# Varying a minibinder against a Flavobacterium 2'-5' RNA ligase

An exposed phenylalanine marks this site on a Flavobacterium 2'-5' RNA ligase, alongside tyrosines and a lysine-rich loop. The binder is a helical miniprotein of 67 residues. All structures and effects on binding here are computed, with nothing measured in an assay.

Target sequence: MNKEKPKYLLAVMPSLEISSCVNEWKQSLIKEIGRFGSDKSLAHITVMGFNADSNQLSLWINGISTFCNNQPNHDIGFNGFASFGSYAYYVKPDNSSEKYLNNLIRNIHHHFGFKIKSPKSHMTIARELDEVRIERASKLFKNHDADFKFLCDGFTLRKFNETNKQYSDLIAEFKFSEQQLKLF

Starting binder: MDEMEKKMVAIAESMLDGGAPYDELQDLVETEEDKERFLDIFFKLKRATGKDPSEQTWIFFDVYYDD

The predicted pose of the binder on its target:
Amino acid sequence: MNKEKPKYLLAVMPSLEISSCVNEWKQSLIKEIGRFGSDKSLAHITVMGFNADSNQLSLWINGISTFCNNQPNHDIGFNGFASFGSYAYYVKPDNSSEKYLNNLIRNIHHHFGFKIKSPKSHMTIARELDEVRIERASKLFKNHDADFKFLCDGFTLRKFNETNKQYSDLIAEFKFSEQQLKLF
Amino acid sequence: MDEMEKKMVAIAESMLDGGAPYDELQDLVETEEDKERFLDIFFKLKRATGKDPSEQTWIFFDVYYDD
């Protein structure tokens, strides 16, 4: 019985400025269409999630650290809004950033022996929408600038807090190798 | 309903009952069109049954379907 193992989320976090901007956009959207899925979450790019007791968590942390030792840093750009059908509205990465992020997600899943065939990196504004609410979001953000840039240099691991129902408890930060920079 | 739709319904029901049929879903559904069809089925069933999937399923959707 897999009862009550703590839940964890591994993510790439944007800069504080981008996080604040996305939060302001979520608040504006709440005024327009009411509450929606992920309206209380910090902006992030989800990489993977898992459940673990304390022994299993140590194995996860060691595995993530090992994976990160061989990962290059990469400048990430987001350049617009998109929707997935009628269900989610998000900020989309530019083409090169999408390739990098999708490969990153795929590679760490494969590192742990999991299958993920076609991951879709994104930074969610809202989920659990419908056709009407997607259209209203599109109109609200029609003139907004989604041109975000930041350095993807690691992962953040957060634990699900049962009191506030958010992945708010910081457990670890993992840095990628800066040795990918060619000097001289 | 065709065979692919029957399989999508069964997978969606499993997810709404707390199951984790992610490999089966990925084997069945790969094109963007089929991904959108599955989510339509899933949310219709969720509304009809009032059930909620596991948090693991929400994270899978976030990675695989852009949630």
């Amino acid at each position: 019985m897999n009862k009550e193992k703590p839940k964890y989320l591994l993510a790439v976090m944007p800069s504080l400025e981008i996080s604040s901007c996305v939060n302001e956009w979520k608040q504006s959207l709440i005024k327009e269409i009411g509450r929606f899925g992920s309206d209380k979450s910090l902006a992030h790019i989800t990489v993977m999630g898992f459940n673990a007791d304390s022994n299993q968590l140590s194995l996860w942390i060691n595995g993530i650290s090992t994976f990160c030792n061989n990962q290059p840093n990469h400048d990430i750009g987001f350049n617009g809004f998109a929707s997935f059908g009628s269900y989610a509205y998000y900020v989309k990465p530019d083409n090169s950033s999408e390739k990098y992020l999708n490969n990153l997600i795929r590679n760490i899943h494969h590192h742990f022996g999991f299958k993920i065939k076609s991951p879709k990196s994104h930074m969610t504004i809202a989920r659990e929408l419908d056709e009407v609410r997607i259209e209203r979001a599109s109109k609200l953000f029609k003139n907004h600038d989604a041109d975000f840039k930041f350095l993807c240099d690691g992962f953040t691991l957060r634990k699900f807090n049962e009191t506030n129902k958010q992945y708010s408890d910081l457990i670890a930060e993992f840095k990628f190798s800066e040795q990918q920079l060619k000097l001289f | 309903m065709d065979e692919m739709e029957k399989k999508m319904v069964a997978i969606a029901e499993s997810m709404l009952d707390g199951g984790a049929p992610y490999d089966e879903l990925q084997d069945l559904v790969e094109t963007e069109e089929d991904k959108e069809r599955f989510l339509d089925i899933f949310f219709k069933l969720k509304r009809a049954t009032g059930k909620d999937p596991s948090e693991q399923t929400w994270i899978f959707f976030d990675v695989y379907y852009d949630d």

Each variant modifies the current lead, the best design so far. Substitutions are always in the binder.

## Q26N+W58D

Q: Gln26 hydrogen-bonds to the backbone of target Lys115 and Lys117, while Trp58 grazes target Arg127. What do asparagine and aspartate do in their places?

A: Predicted affinity falls, and the starting design stays. No reliable pose emerges. Asparagine may be too short to reach the loop, but the substitutions cannot be judged separately.

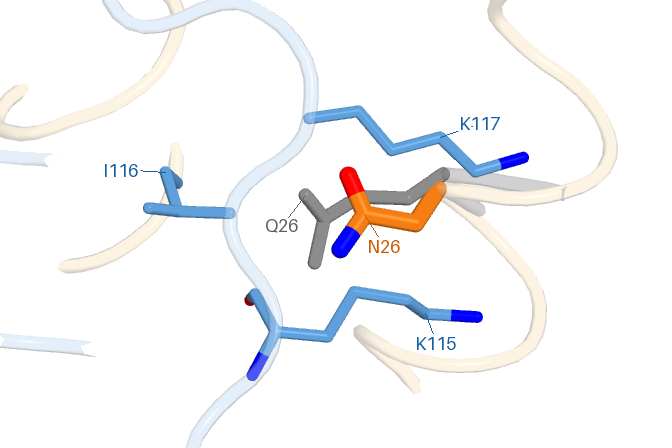
Q26N, overlaid on the earlier pose, with the old side chain gray, the new one orange and target Lys115, Ile116 and Lys117 blue. The close-ups each come from a single predicted structure, whose polar contacts are dashed; the text goes by what most predictions agree on, which may be fewer bonds.

## L39F+D67A

Q: Leu39 rests against target Phe84 and Tyr87. Asp67 touches target Arg127 and makes a backbone hydrogen bond to target His122. How do phenylalanine and alanine compare?

A: The pair comes out far ahead in the prediction and becomes the current lead. Phe39 meets the same rings and Ala67 moves onto Phe84, although some hydrogen bonding to target Ser118 is lost. Fuller nonpolar coverage of the aromatic patch may explain the gain.

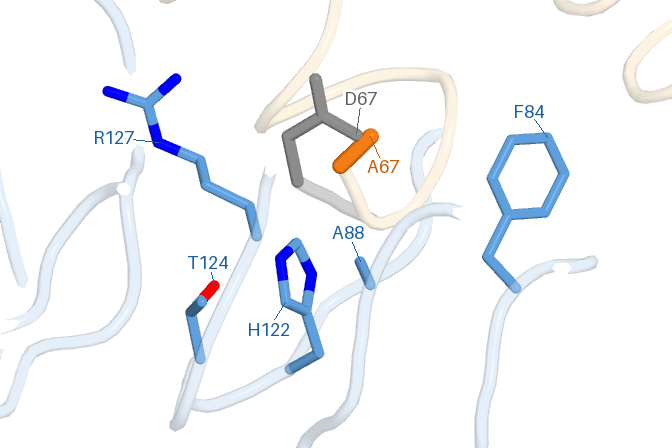
D67A with target Phe84, His122 and Arg127.

## F60V

Q: Phe60, in helix 4, lies against target Ile116. What happens with valine?

A: The substitution is predicted to diminish binding and is dropped. Val60 makes no lasting target contact, and binder Val63 also leaves Ile116. The smaller side chain probably underfills this hydrophobic cluster.

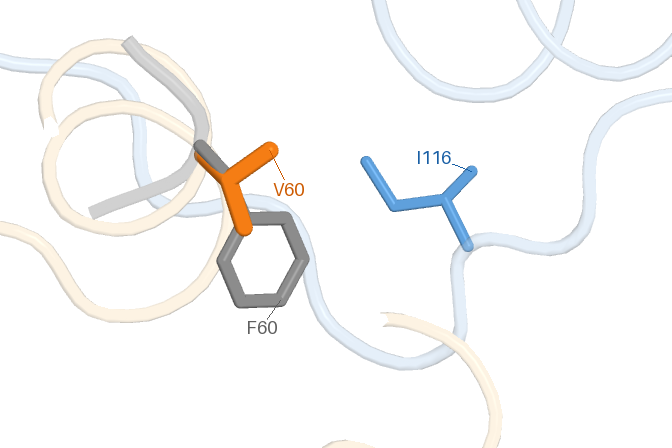
F60V beside target Ile116.

## Y64F

Q: Tyr64 contacts target Ile116 and Ser118. What follows from removing its hydroxyl?

A: The variant comes out behind in the prediction, so tyrosine stays. Phe64 touches the same residues, leaving the difference unexplained by contacts.

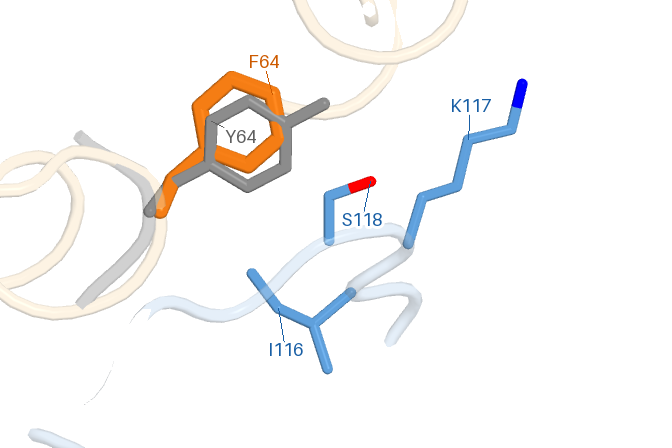
Y64F with target Ile116, Lys117 and Ser118.

## Q26F+F39I

Q: Gln26 bonds to the target loop's backbone, and Phe39 meets target Phe84 and Tyr87. What if they become phenylalanine and isoleucine?

A: Predicted affinity falls sharply, and neither is kept. Ile39 retains its partners, while Phe26 holds Lys117 through packing and a backbone bond but loses Lys115 and Ile116. Losing the amide at 26, the ring at 39, or both could be responsible.

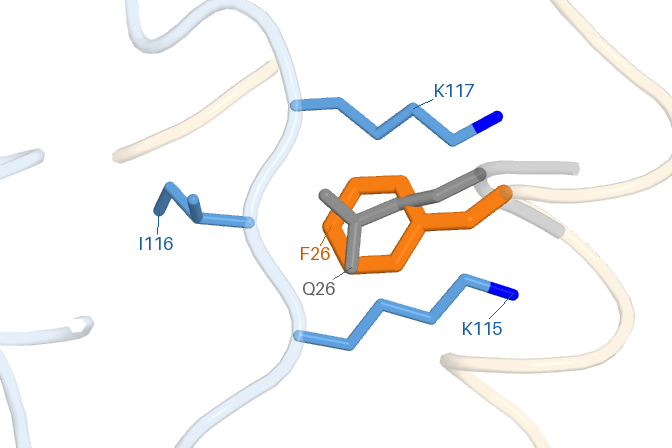
Q26F beside target Lys115, Ile116 and Lys117.

## Y65L

Q: Tyr65, at the end of helix 4, leans on target Phe84. How does leucine fare?

A: Leucine is predicted to boost binding and joins the current lead. It still touches Phe84, while binder Lys35 and Tyr64 regain hydrogen bonds to target Ser118, and binder Asp66 forms a salt bridge with target Lys120. A smaller side chain may let these neighbours settle better.

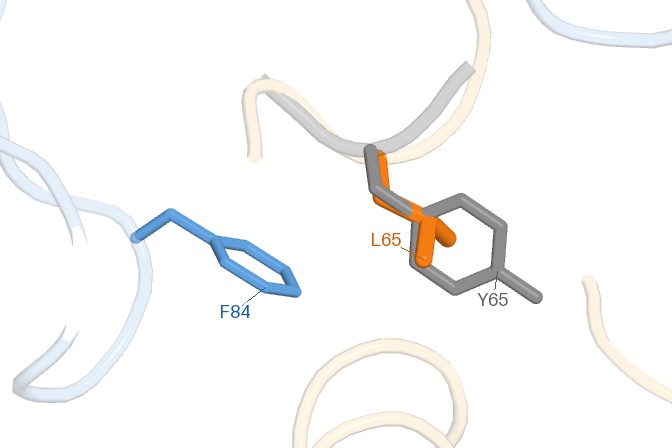
Y65L beside target Phe84.

## D62S+A67E

Q: Asp62 hydrogen-bonds to target Thr46 and His122 and pairs with target Arg127, while Ala67 touches target Phe84. What comes of serine and glutamate?

A: This variant lands far behind in the prediction and is set aside. Its pose is too uncertain to assign contacts. Serine may fail to replace the carboxylate's bonds, and glutamate may sit poorly beside an aromatic ring.

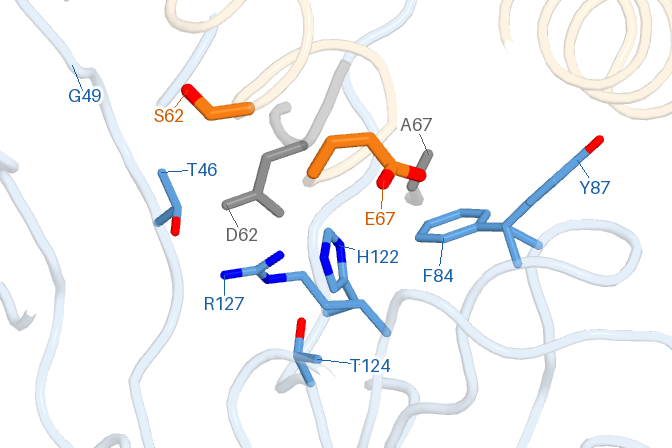
D62S+A67E with target Thr46, Phe84, His122 and Arg127.

## D27P

Q: Asp27, in helix 2, forms a salt bridge with target Lys115. What does proline do?

A: It is predicted to diminish binding greatly, so aspartate remains. Pro27 only brushes target Lys117, and the bridge disappears, as does binder Phe60's contact with target Ile116. Lacking a backbone NH, proline probably also distorts the helix.

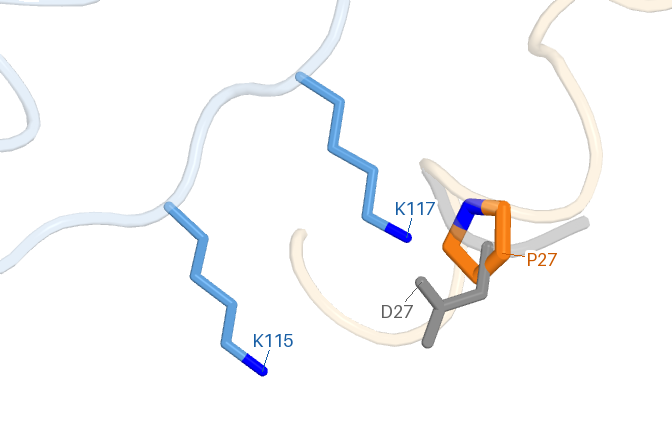
D27P with target Lys115 and Lys117.

## E36M

Q: Glu36, in helix 3, sits against target Phe84 and Gly85. How does methionine compare?

A: Predicted affinity is about level, and the current lead stands. Met36 touches Phe84 but not Gly85, suggesting that extra hydrophobicity here adds little.

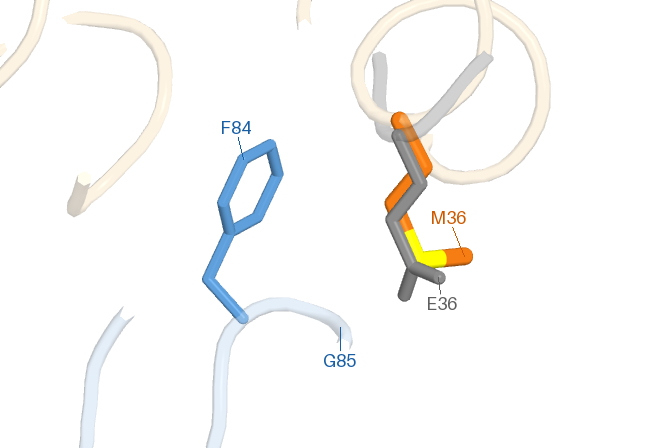
E36M beside target Phe84 and Gly85.

## E32Q

Q: Glu32 makes a salt bridge with target Lys120. What happens with neutral glutamine?

A: The prediction hardly moves, and glutamate is retained. Gln32 only skims Lys120 and target Phe84. The bridge seems to contribute little, perhaps because water competes for its charges.

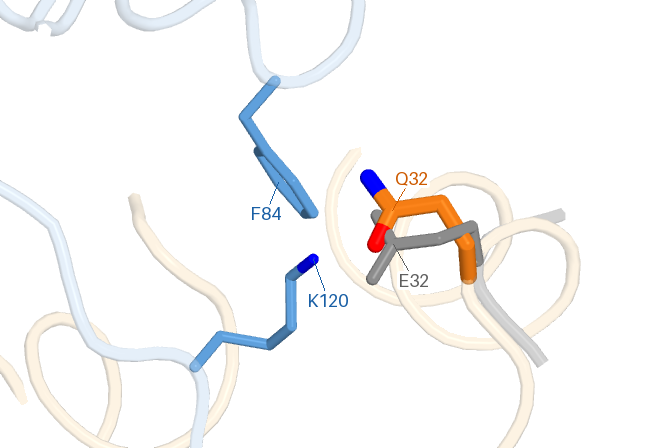
E32Q with target Phe84 and Lys120.

## I59T+A67G

Q: Ile59 contacts target Leu9 and Tyr167, and Ala67 rests on target Phe84. What do threonine and glycine bring?

A: Predicted affinity falls steeply, leaving the current lead in place. Thr59 keeps Leu9 but trades Tyr167 for target Gly49, while Gly67 leaves Phe84 and grazes target Arg127. Both substitutions remove nonpolar surface, a plausible cause.

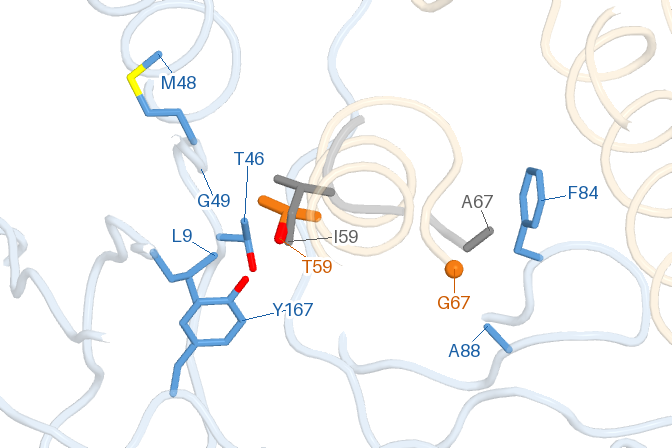
I59T+A67G with target Leu9, Gly49, Phe84 and Tyr167.

## F39V+I59L

Q: Phe39 lies against target Phe84 and Tyr87, and Ile59 against target Leu9 and Tyr167. How do valine and leucine fare?

A: They come out behind in the prediction and are not kept. Val39 reaches the same rings, but Leu59 rests only on target Gly49, and binder Leu65 loses Phe84. Both newcomers are hydrophobic, so size or shape probably matters.

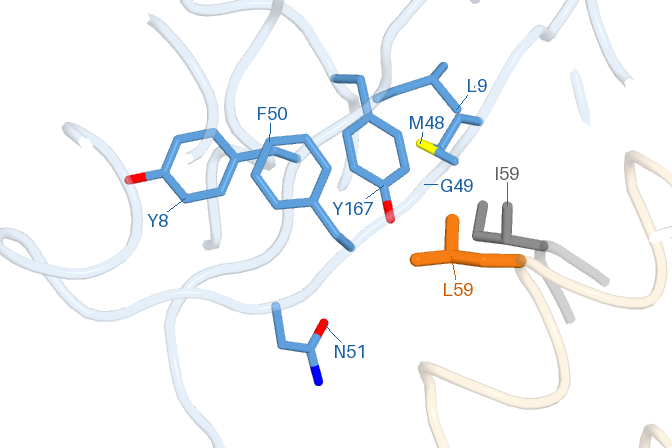
I59L with target Leu9, Gly49 and Tyr167.

## D66G

Q: Asp66, in the binder's tail, touches target Phe84, hydrogen-bonds to target Tyr90 and His122, and pairs with target Lys120. What follows with glycine?

A: Predicted affinity rises, making this the current lead. Gly66 touches those residues only lightly, but binder Leu65 gains a backbone hydrogen bond to Lys120. Glycine's flexibility may allow a better backbone fit while avoiding the cost of stripping water from a carboxylate.

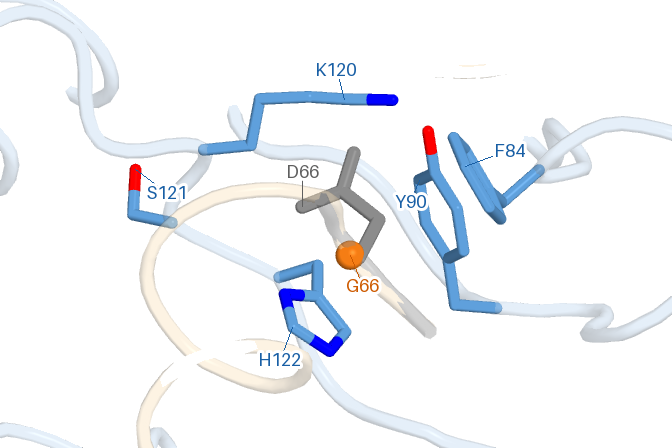
D66G with target Phe84, Tyr90, Lys120 and His122.

## F43Q

Q: Phe43, in helix 3, meets target Tyr87. What does glutamine do there?

A: The two designs roughly tie in the prediction, and phenylalanine stays. Gln43 also lies against Tyr87, so this contact apparently needs no ring.

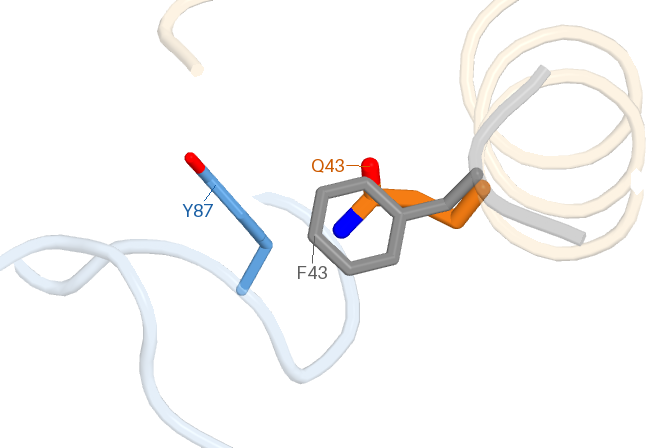
F43Q beside target Tyr87.

## Q26W+D62T

Q: Gln26 bonds to the backbone of target Lys115 and Lys117, and Asp62 to target Thr46 and His122. What if they become tryptophan and threonine?

A: Together they are predicted to diminish binding markedly, and both are dropped. The pose shifts. Trp26 lies along the loop without bonding to Lys115, and Thr62 merely rests against His122. The lost hydrogen bonds probably helped position the binder.

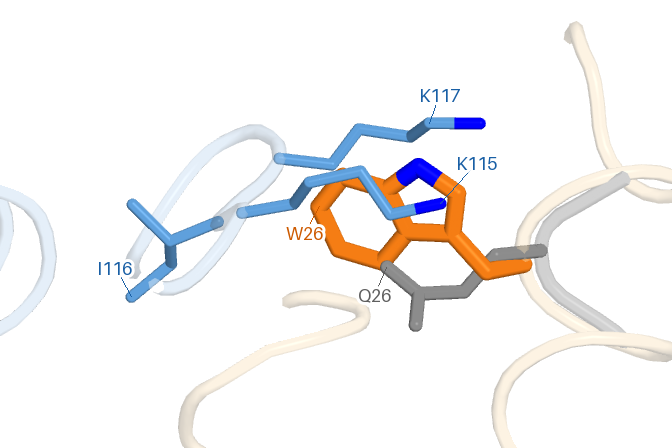
Q26W with target Lys115, Ile116 and Lys117, the old binder overlaid on the new pose.

## W58V

Q: In the current lead, Trp58 just grazes target Tyr87. How does valine compare?

A: Predicted affinity is essentially unchanged, so tryptophan remains. Val58 only brushes target Arg127, consistent with a position on the fringe of the interface.

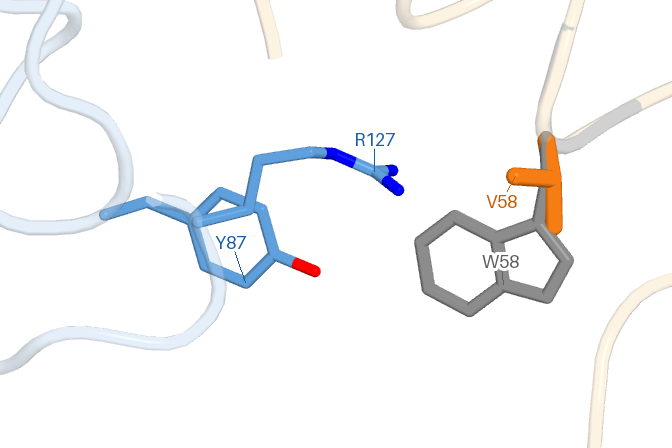
W58V with target Tyr87 and Arg127.

## L39F+Y65L+D66G+D67A

The best design overall carries these four substitutions and comes out far ahead of the start in the prediction, with a confidently modelled interface.

Final binder: MDEMEKKMVAIAESMLDGGAPYDELQDLVETEEDKERFFDIFFKLKRATGKDPSEQTWIFFDVYLGA

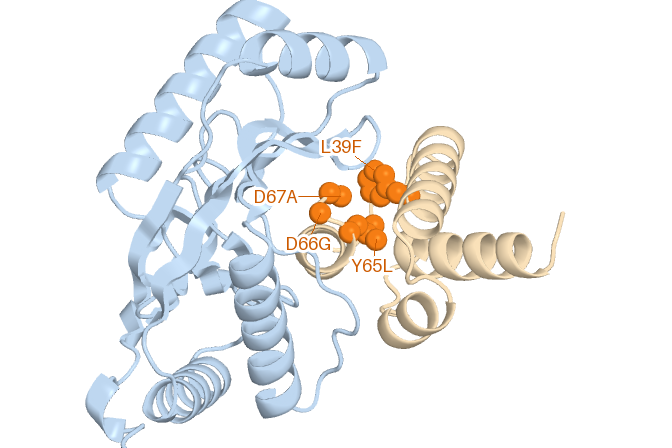
The final complex, with the target pale blue, the binder pale orange and side chains that differ from the start as orange spheres.

## What does this target want from a binder?

The predictions favor nonpolar packing around target Phe84 and Tyr87, supplied by binder Phe39, Leu65 and Ala67, with a flexible Gly66 in the tail. Leu65 and Gly66 each help as single substitutions, whereas Phe39 and Ala67 share their credit.

Along the target's Lys115 to Ser118 loop, they favor binder Gln26 for backbone hydrogen bonds, acidic Asp27 for a salt bridge, and aromatic Phe60 and Tyr64, hydroxyl included, against target Ile116. On the target's strands, hydrophobic binder Ile59 suits target Leu9, and binder Asp62 bonds to target Thr46 and nearby His122. The evidence for positions 26, 59 and 62 comes only from paired substitutions.

Binder positions 32, 36, 43 and 58 tolerate the replacements tried. The predictions argue against proline at 27, shrinking the hydrophobic side chain at 60 and, more tentatively, reshaping 39 and 59 or giving up the hydrogen bonds at 26 and 62.